# Reading a nanobody interface, one side chain at a time

We start with a nanobody that sits against its target, a metal-binding protein from Paracoccaceae, using all three CDR loops and a little framework.

Target sequence: MDEKVQDMTRVIICDTCAAAGEAPQGEAFAQALRQRVGEDVSVETTSCMNQCDTPISLALREEGKDIYLFHSVDPAQDLDDTLALIELYRGLQGGTIEDARPAGRLRHCLTARVPC

Starting nanobody: EVQLVESGGGLVQAGGSLRLFCAASGFTFSDSYMAWLRQAPGKRREWVADINDEGEIFYADSVKDRFTISRDNAKNTVSLQMNSLKPEDTAIYFCARENPHSLADTDDIDKSYDYWGQGTQVTVSS

Here is the predicted structure of the unmutated complex.
Amino acid sequence: MDEKVQDMTRVIICDTCAAAGEAPQGEAFAQALRQRVGEDVSVETTSCMNQCDTPISLALREEGKDIYLFHSVDPAQDLDDTLALIELYRGLQGGTIEDARPAGRLRHCLTARVPC
Amino acid sequence: EVQLVESGGGLVQAGGSLRLFCAASGFTFSDSYMAWLRQAPGKRREWVADINDEGEIFYADSVKDRFTISRDNAKNTVSLQMNSLKPEDTAIYFCARENPHSLADTDDIDKSYDYWGQGTQVTVSS
């Protein structure tokens, strides 16, 4: 087994979900995040698993940390809070976010936490 | 000992207004995140509004533009002004202090709060 497993924080954004009558915003949001995050953070897009009612879905994962899935992330108002959330997650020494206060509105957008 | 005591509930006709108050003691109030939650008969407790230590405010969609949360750090109080009340707003309203793990466990909203008041009844008649 190769022990060089990456310690990269992965941000995974649904690029197919949109509010009714609107174009998907996930790829544009991912690009905005990529311009603001460091090289130890990967921002990826993927096809969503049919969660069209609460766009945009965003997941955070990293080896050794819990997986966090969020709903209703809004590119128009949540860019700075998403960056703060990513930094909070990246800086974790354990697997669990202990204080999500920097994430602002996103504190109310958690769909699931999956222990890892 | 942490204590949260709500007041200001009552009976009001639809379209009316009420103001709720929460008196806090036993902790450093100015550093806290404070919230209002409510529980309608036969329903789970739901989050209504919160206000952080810097005065930043968040509302549930169902009450946005009708309710206003505020805090007074000199008096250790948090308030909820409720306007344009609807029968659907009928509930016991609770003041709560947010748990430092406030992102965690949206499956059980009660675990996001570490201290609760006893609640105050708000009844909105049609």

All structures and binding effects here are computed predictions, not experimental findings. Numbering runs sequentially along each chain, with no antibody scheme.

Keep your eye on two helical target residues, R107 and H108. The binder's D50 and E98 form salt bridges with R107, while its D50 and W47 meet H108. Around them, binder residues Y33, F58, H101 and L103 lie against the neighbouring surface. Each trial makes one change to the best design so far, which we call the parent.

## Trial 1: T106→P

Our first change is in CDR3, where T106 just grazes the target's L110 and T111. T106→P is predicted to be binding-neutral, so the parent stays.

Proline brushes only L110, while contacts elsewhere are both gained and lost. In this parent, it seems to offer no net advantage.

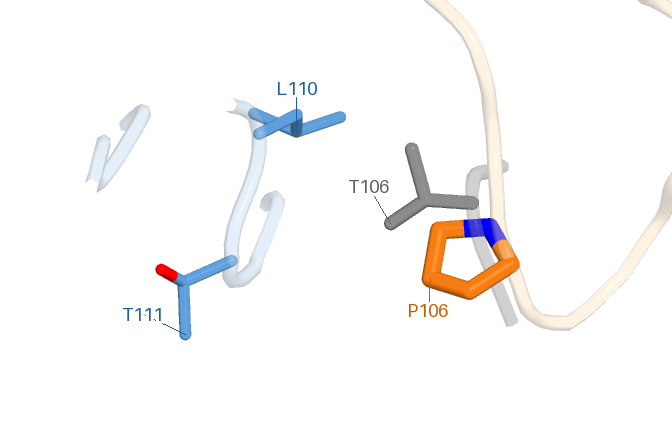
T106→P beside target L110 and T111, with the old side chain gray, the new one orange and target residues blue. Throughout, dashed lines are the polar contacts of just the one model drawn; some don't hold up in repeat predictions, and the text doesn't count them.

## Trial 2: P100→L

Also in CDR3, P100 lightly touches the target loop at E98, D99 and A100. Under P100→L, predicted affinity goes down, and we keep proline.

The variant cannot be placed reliably, so we have no new contacts to read. Proline restricts the backbone, and may help hold CDR3 in shape.

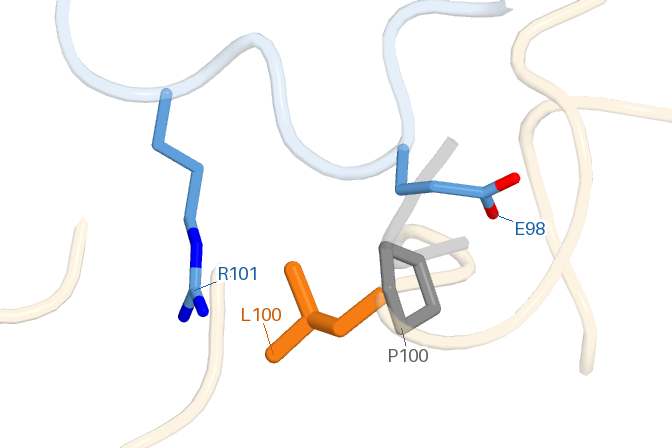
P100→L laid onto the parent's pose, with target E98 and R101.

## Trial 3: F58→Q

In CDR2, F58 rests against the target's G104 and R105. We alter the binder by F58→Q, and its modelled grip loosens. Phenylalanine stays.

No dependable pose emerges. A flat ring can lie along a glycine backbone and an arginine side chain, and flexible, polar glutamine probably covers that surface less well.

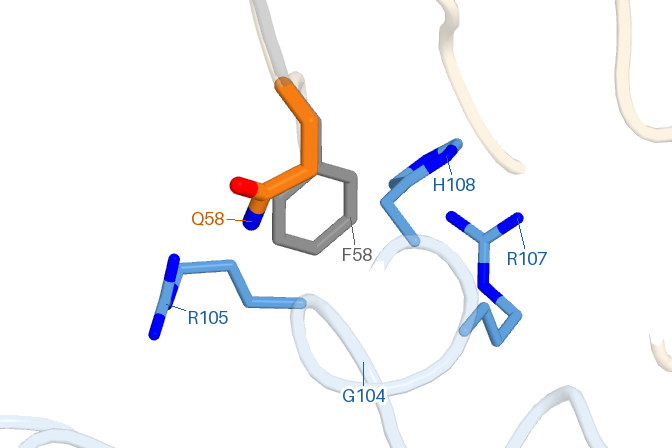
F58→Q laid onto the parent's pose, with target G104, R105, R107 and H108.

## Trial 4: Y33→D

Over in CDR1, Y33 leans on the target's R101 and R107. With Y33→D included, the binder is expected to underperform the parent, so we set it aside.

You might think an acid would suit those arginines. The pose is uncertain, but one possibility is that more negative charge sits poorly where the binder's D50 and E98 already converge on R107.

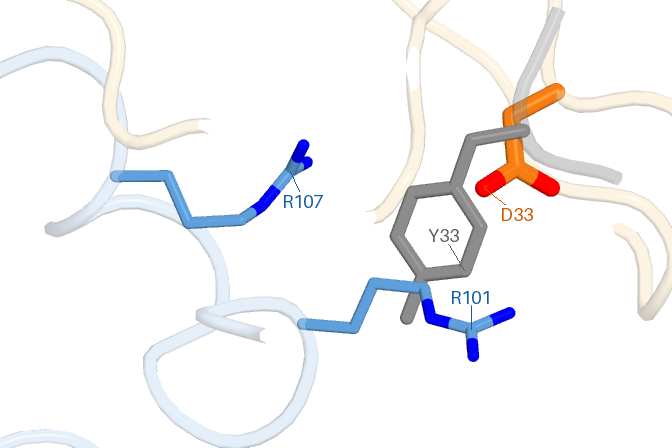
Y33→D with target R101 and R107.

## Trial 5: A104→D

Back in CDR3, A104 makes only glancing contact with the target's L110. A104→D is a predicted gain for binding, and gives us a new parent.

D104 lies against target H108 and hydrogen-bonds to it, while its backbone bonds to the backbone of target R107. The binder's H101 also trades its hydrogen bond with target E98 for contact with D99 and a backbone bond to A100. The benefit likely comes from this better-anchored loop.

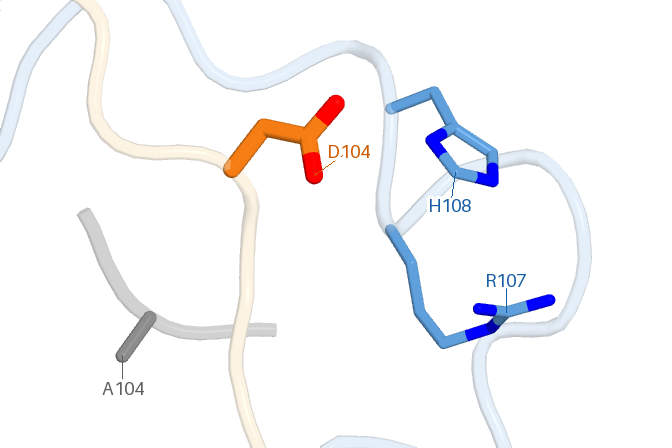
A104→D with target R107 and H108, the old binder laid onto the new pose.

## Trial 6: H101→F

That same binder histidine now touches the target's D99 and R101, with its backbone bonded to A100. Under H101→F, computed affinity holds steady, and we retain histidine.

Phenylalanine loses the D99 contact but keeps the others. The backbone bond, which needs no particular side chain, may be what matters here.

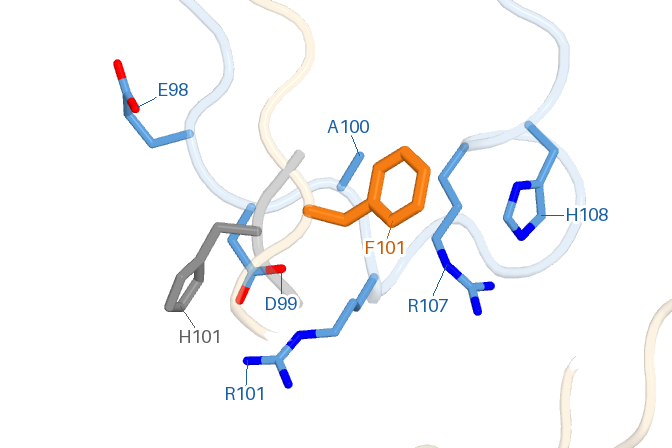
H101→F with target E98, D99, A100, R101, R107 and H108.

## Trial 7: S102→I

Next door, the binder's S102 skims the target's A100 and R107. We make the change S102→I, and the predicted grip tightens. Isoleucine goes forward.

It skims the same residues, so the contacts don't explain the gain. Perhaps a branched, nonpolar side chain steadies the loop's own shape.

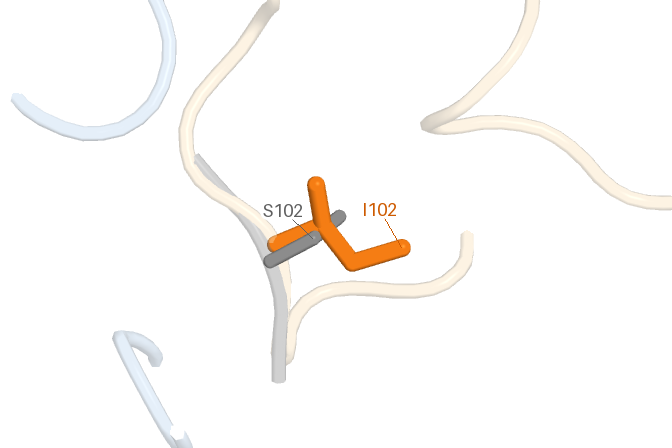
S102→I, with no target residue close enough to be drawn.

## Trial 8: E56→R

In CDR2, E56 sits close to another acid, the target's D81. As long as E56→R is included, the binder is expected to outbind the parent, so we carry it forward.

Arginine forms a salt bridge with D81. The likely explanation is simple: a repulsion has become an attraction.

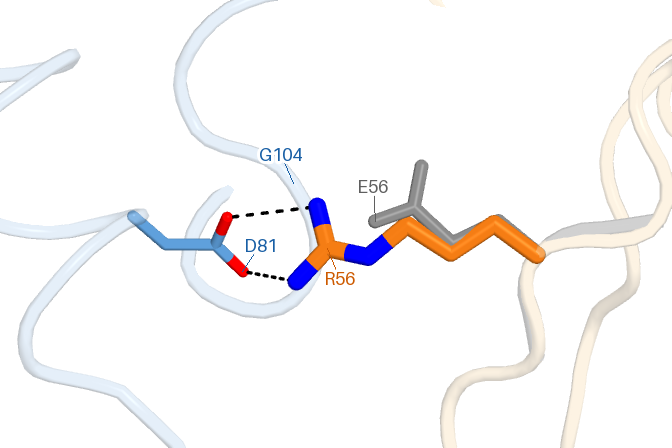
E56→R with target D81 and G104.

## Trial 9: I102→D

We return to the binder's I102, in faint contact with target A100 and R107. I102→D is a loss for predicted binding, so isoleucine remains.

Aspartate grazes those residues and also the target's E98, while binder H101 switches a hydrogen bond from target D99 to R101. An acid may be unwelcome beside that acidic loop, and any support isoleucine provides is gone.

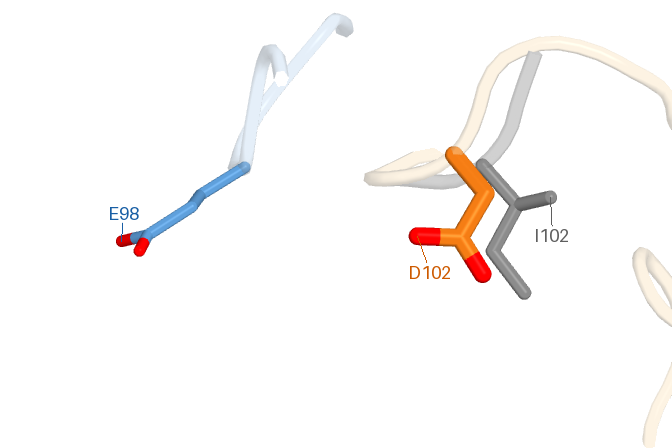
I102→D with target E98.

## Trial 10: D50→W

Recall D50 in CDR2, with its salt bridge to target R107 and hydrogen bond to H108. Under D50→W, modelled affinity falls steeply, and the parent stands.

The variant has no trustworthy pose. Tryptophan cannot supply the salt bridge, and its bulk probably crowds the centre of the interface.

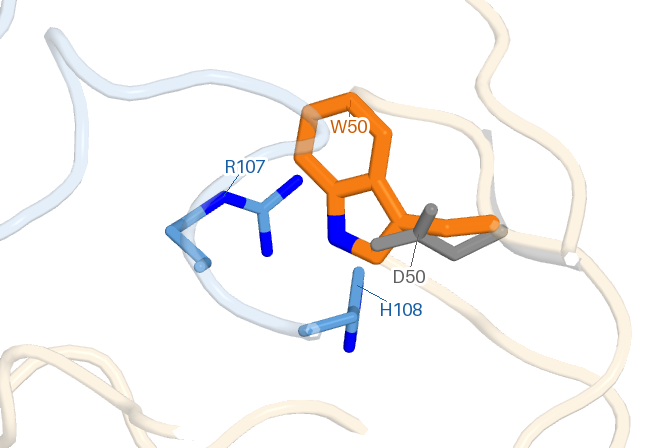
D50→W laid onto the parent's pose, with target R107 and H108.

## Trial 11: T106→P

Here is T106→P again, in a parent carrying R56, I102 and D104, where the threonine now rests on target T111. This time the change is a predicted gain for binding, and we keep it.

Proline settles against both L110 and T111. Plausibly the intervening changes position CDR3 so that the rigid ring fits, though we can't say which is responsible. The value of a change can depend on its parent.

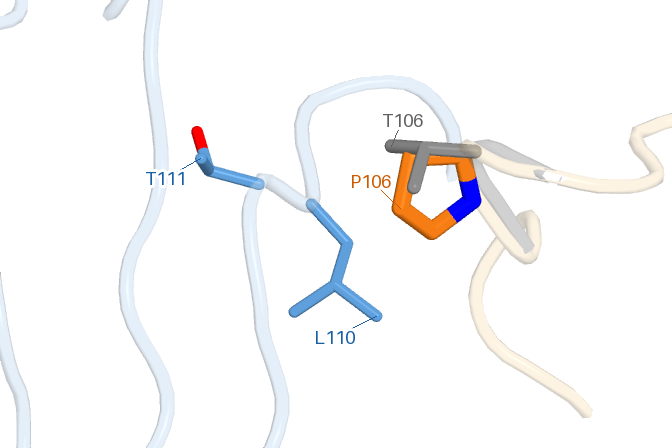
T106→P with target L110 and T111.

## Trial 12: Y33→S

The binder's Y33 still lies against target R101 and R107. With Y33→S included, predicted binding tracks the parent closely, and we stay with tyrosine.

Serine makes no lasting target contact, though binder H101 gains a hydrogen bond to R101. So the ring looks dispensable, at least in this parent. The earlier loss with aspartate may reflect its charge, or a less forgiving parent.

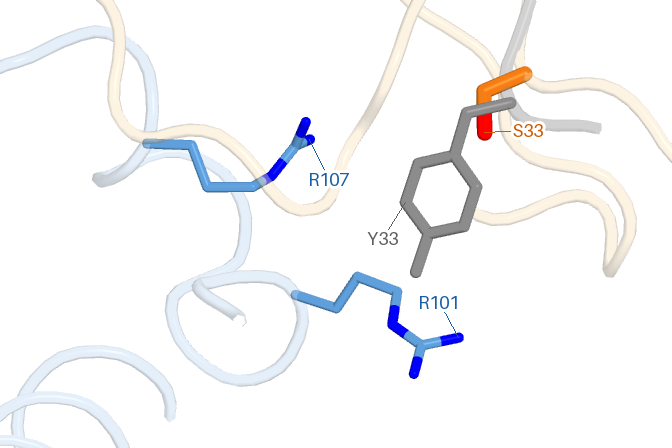
Y33→S with target R101 and R107.

## Trial 13: H101→K

We revisit the binder's H101, touching target D99 and R101 and bonded through its backbone to A100. H101→K is computed to be binding-neutral, leaving the parent unchanged.

Lysine preserves all those contacts but brings positive charge near R101, perhaps offset by the acidic D99. As with phenylalanine, the backbone seems to matter more than the side chain.

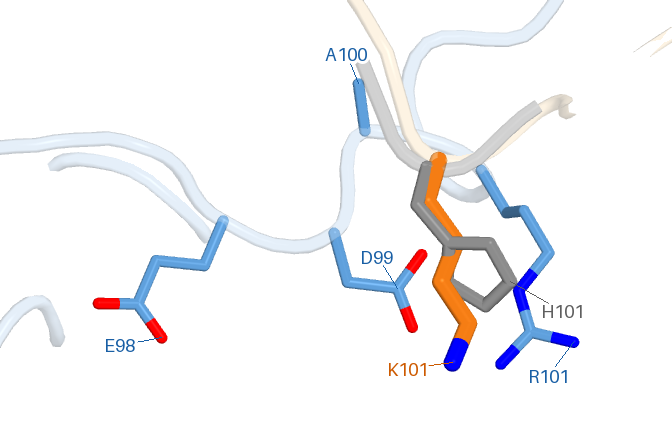
H101→K with target E98, D99, A100 and R101.

## Trial 14: F58→Y

Consider again the binder's F58, lying across target G104 and R105. We alter it by F58→Y, and the modelled grip stays as it was. We keep phenylalanine.

Tyrosine covers the same residues. Hydrogen bonds appear from binder E98 to target H108 and from binder H101 to target R101, without evident benefit. Set beside glutamine, this suggests that the aromatic ring is the useful part.

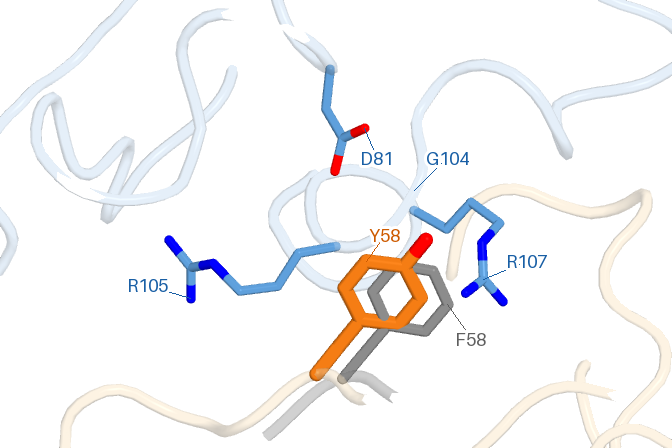
F58→Y with target D81, G104, R105 and R107.

## Trial 15: L103→V

In CDR3, L103 nestles among the target's Y68, F70, A100, R107 and L110. Under L103→V, predicted affinity drops, and leucine stays.

Valine keeps the other contacts but no longer reaches the strand residues Y68 and F70. A salt bridge between binder D61 and target R105 also disappears. Both side chains are hydrophobic, so reach is probably the issue.

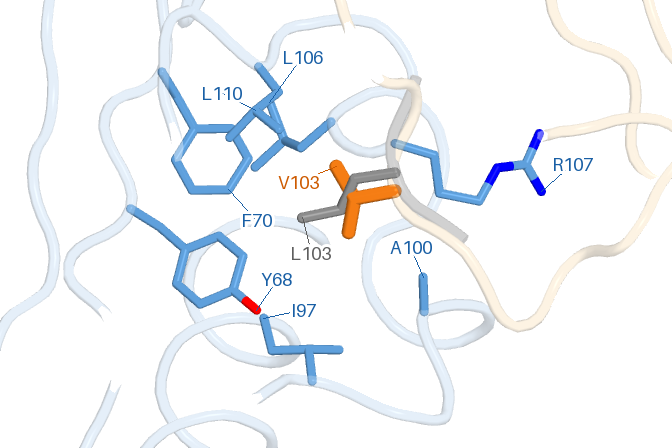
L103→V with target Y68, F70, I97, A100, L106, R107 and L110.

## What this target wants

Our best design comes from trial 11 and combines E56→R, S102→I, A104→D and T106→P. It is predicted to bind far better than the start, with a confidently modelled interface.

Final nanobody: EVQLVESGGGLVQAGGSLRLFCAASGFTFSDSYMAWLRQAPGKRREWVADINDEGRIFYADSVKDRFTISRDNAKNTVSLQMNSLKPEDTAIYFCARENPHILDDPDDIDKSYDYWGQGTQVTVSS

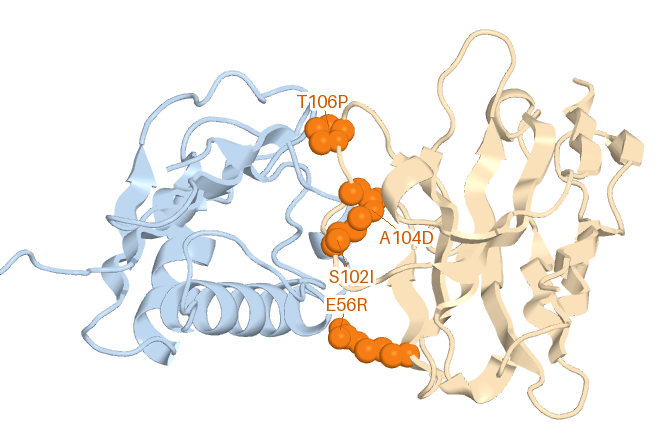
The final complex, with the target pale blue, the binder pale orange and side chains that differ from the start as orange spheres.

So what do the predictions favor? At the centre, they favor acids: binder D50 and E98 pairing with target R107, and D50 and D104 hydrogen-bonding to target H108. Opposite target D81, they prefer a positive charge at binder position 56.

Around those charges, they favor an aromatic ring at binder position 58 and a leucine at 103 that reaches target Y68 and F70. CDR3 does best with proline at 100, isoleucine at 102 and, once the other changes are present, proline at 106. Binder position 101 accepts varied side chains with its backbone bond intact, and position 33 can do without its ring in the final design.

The predictions argue against bulk in place of the binder's D50, a shorter side chain at 103, and giving up the ring at 58 or the proline at 100. They also disfavor acids at binder positions 33, 56 and 102: even on this arginine-rich surface, negative charge appears to help only where it meets a suitable partner.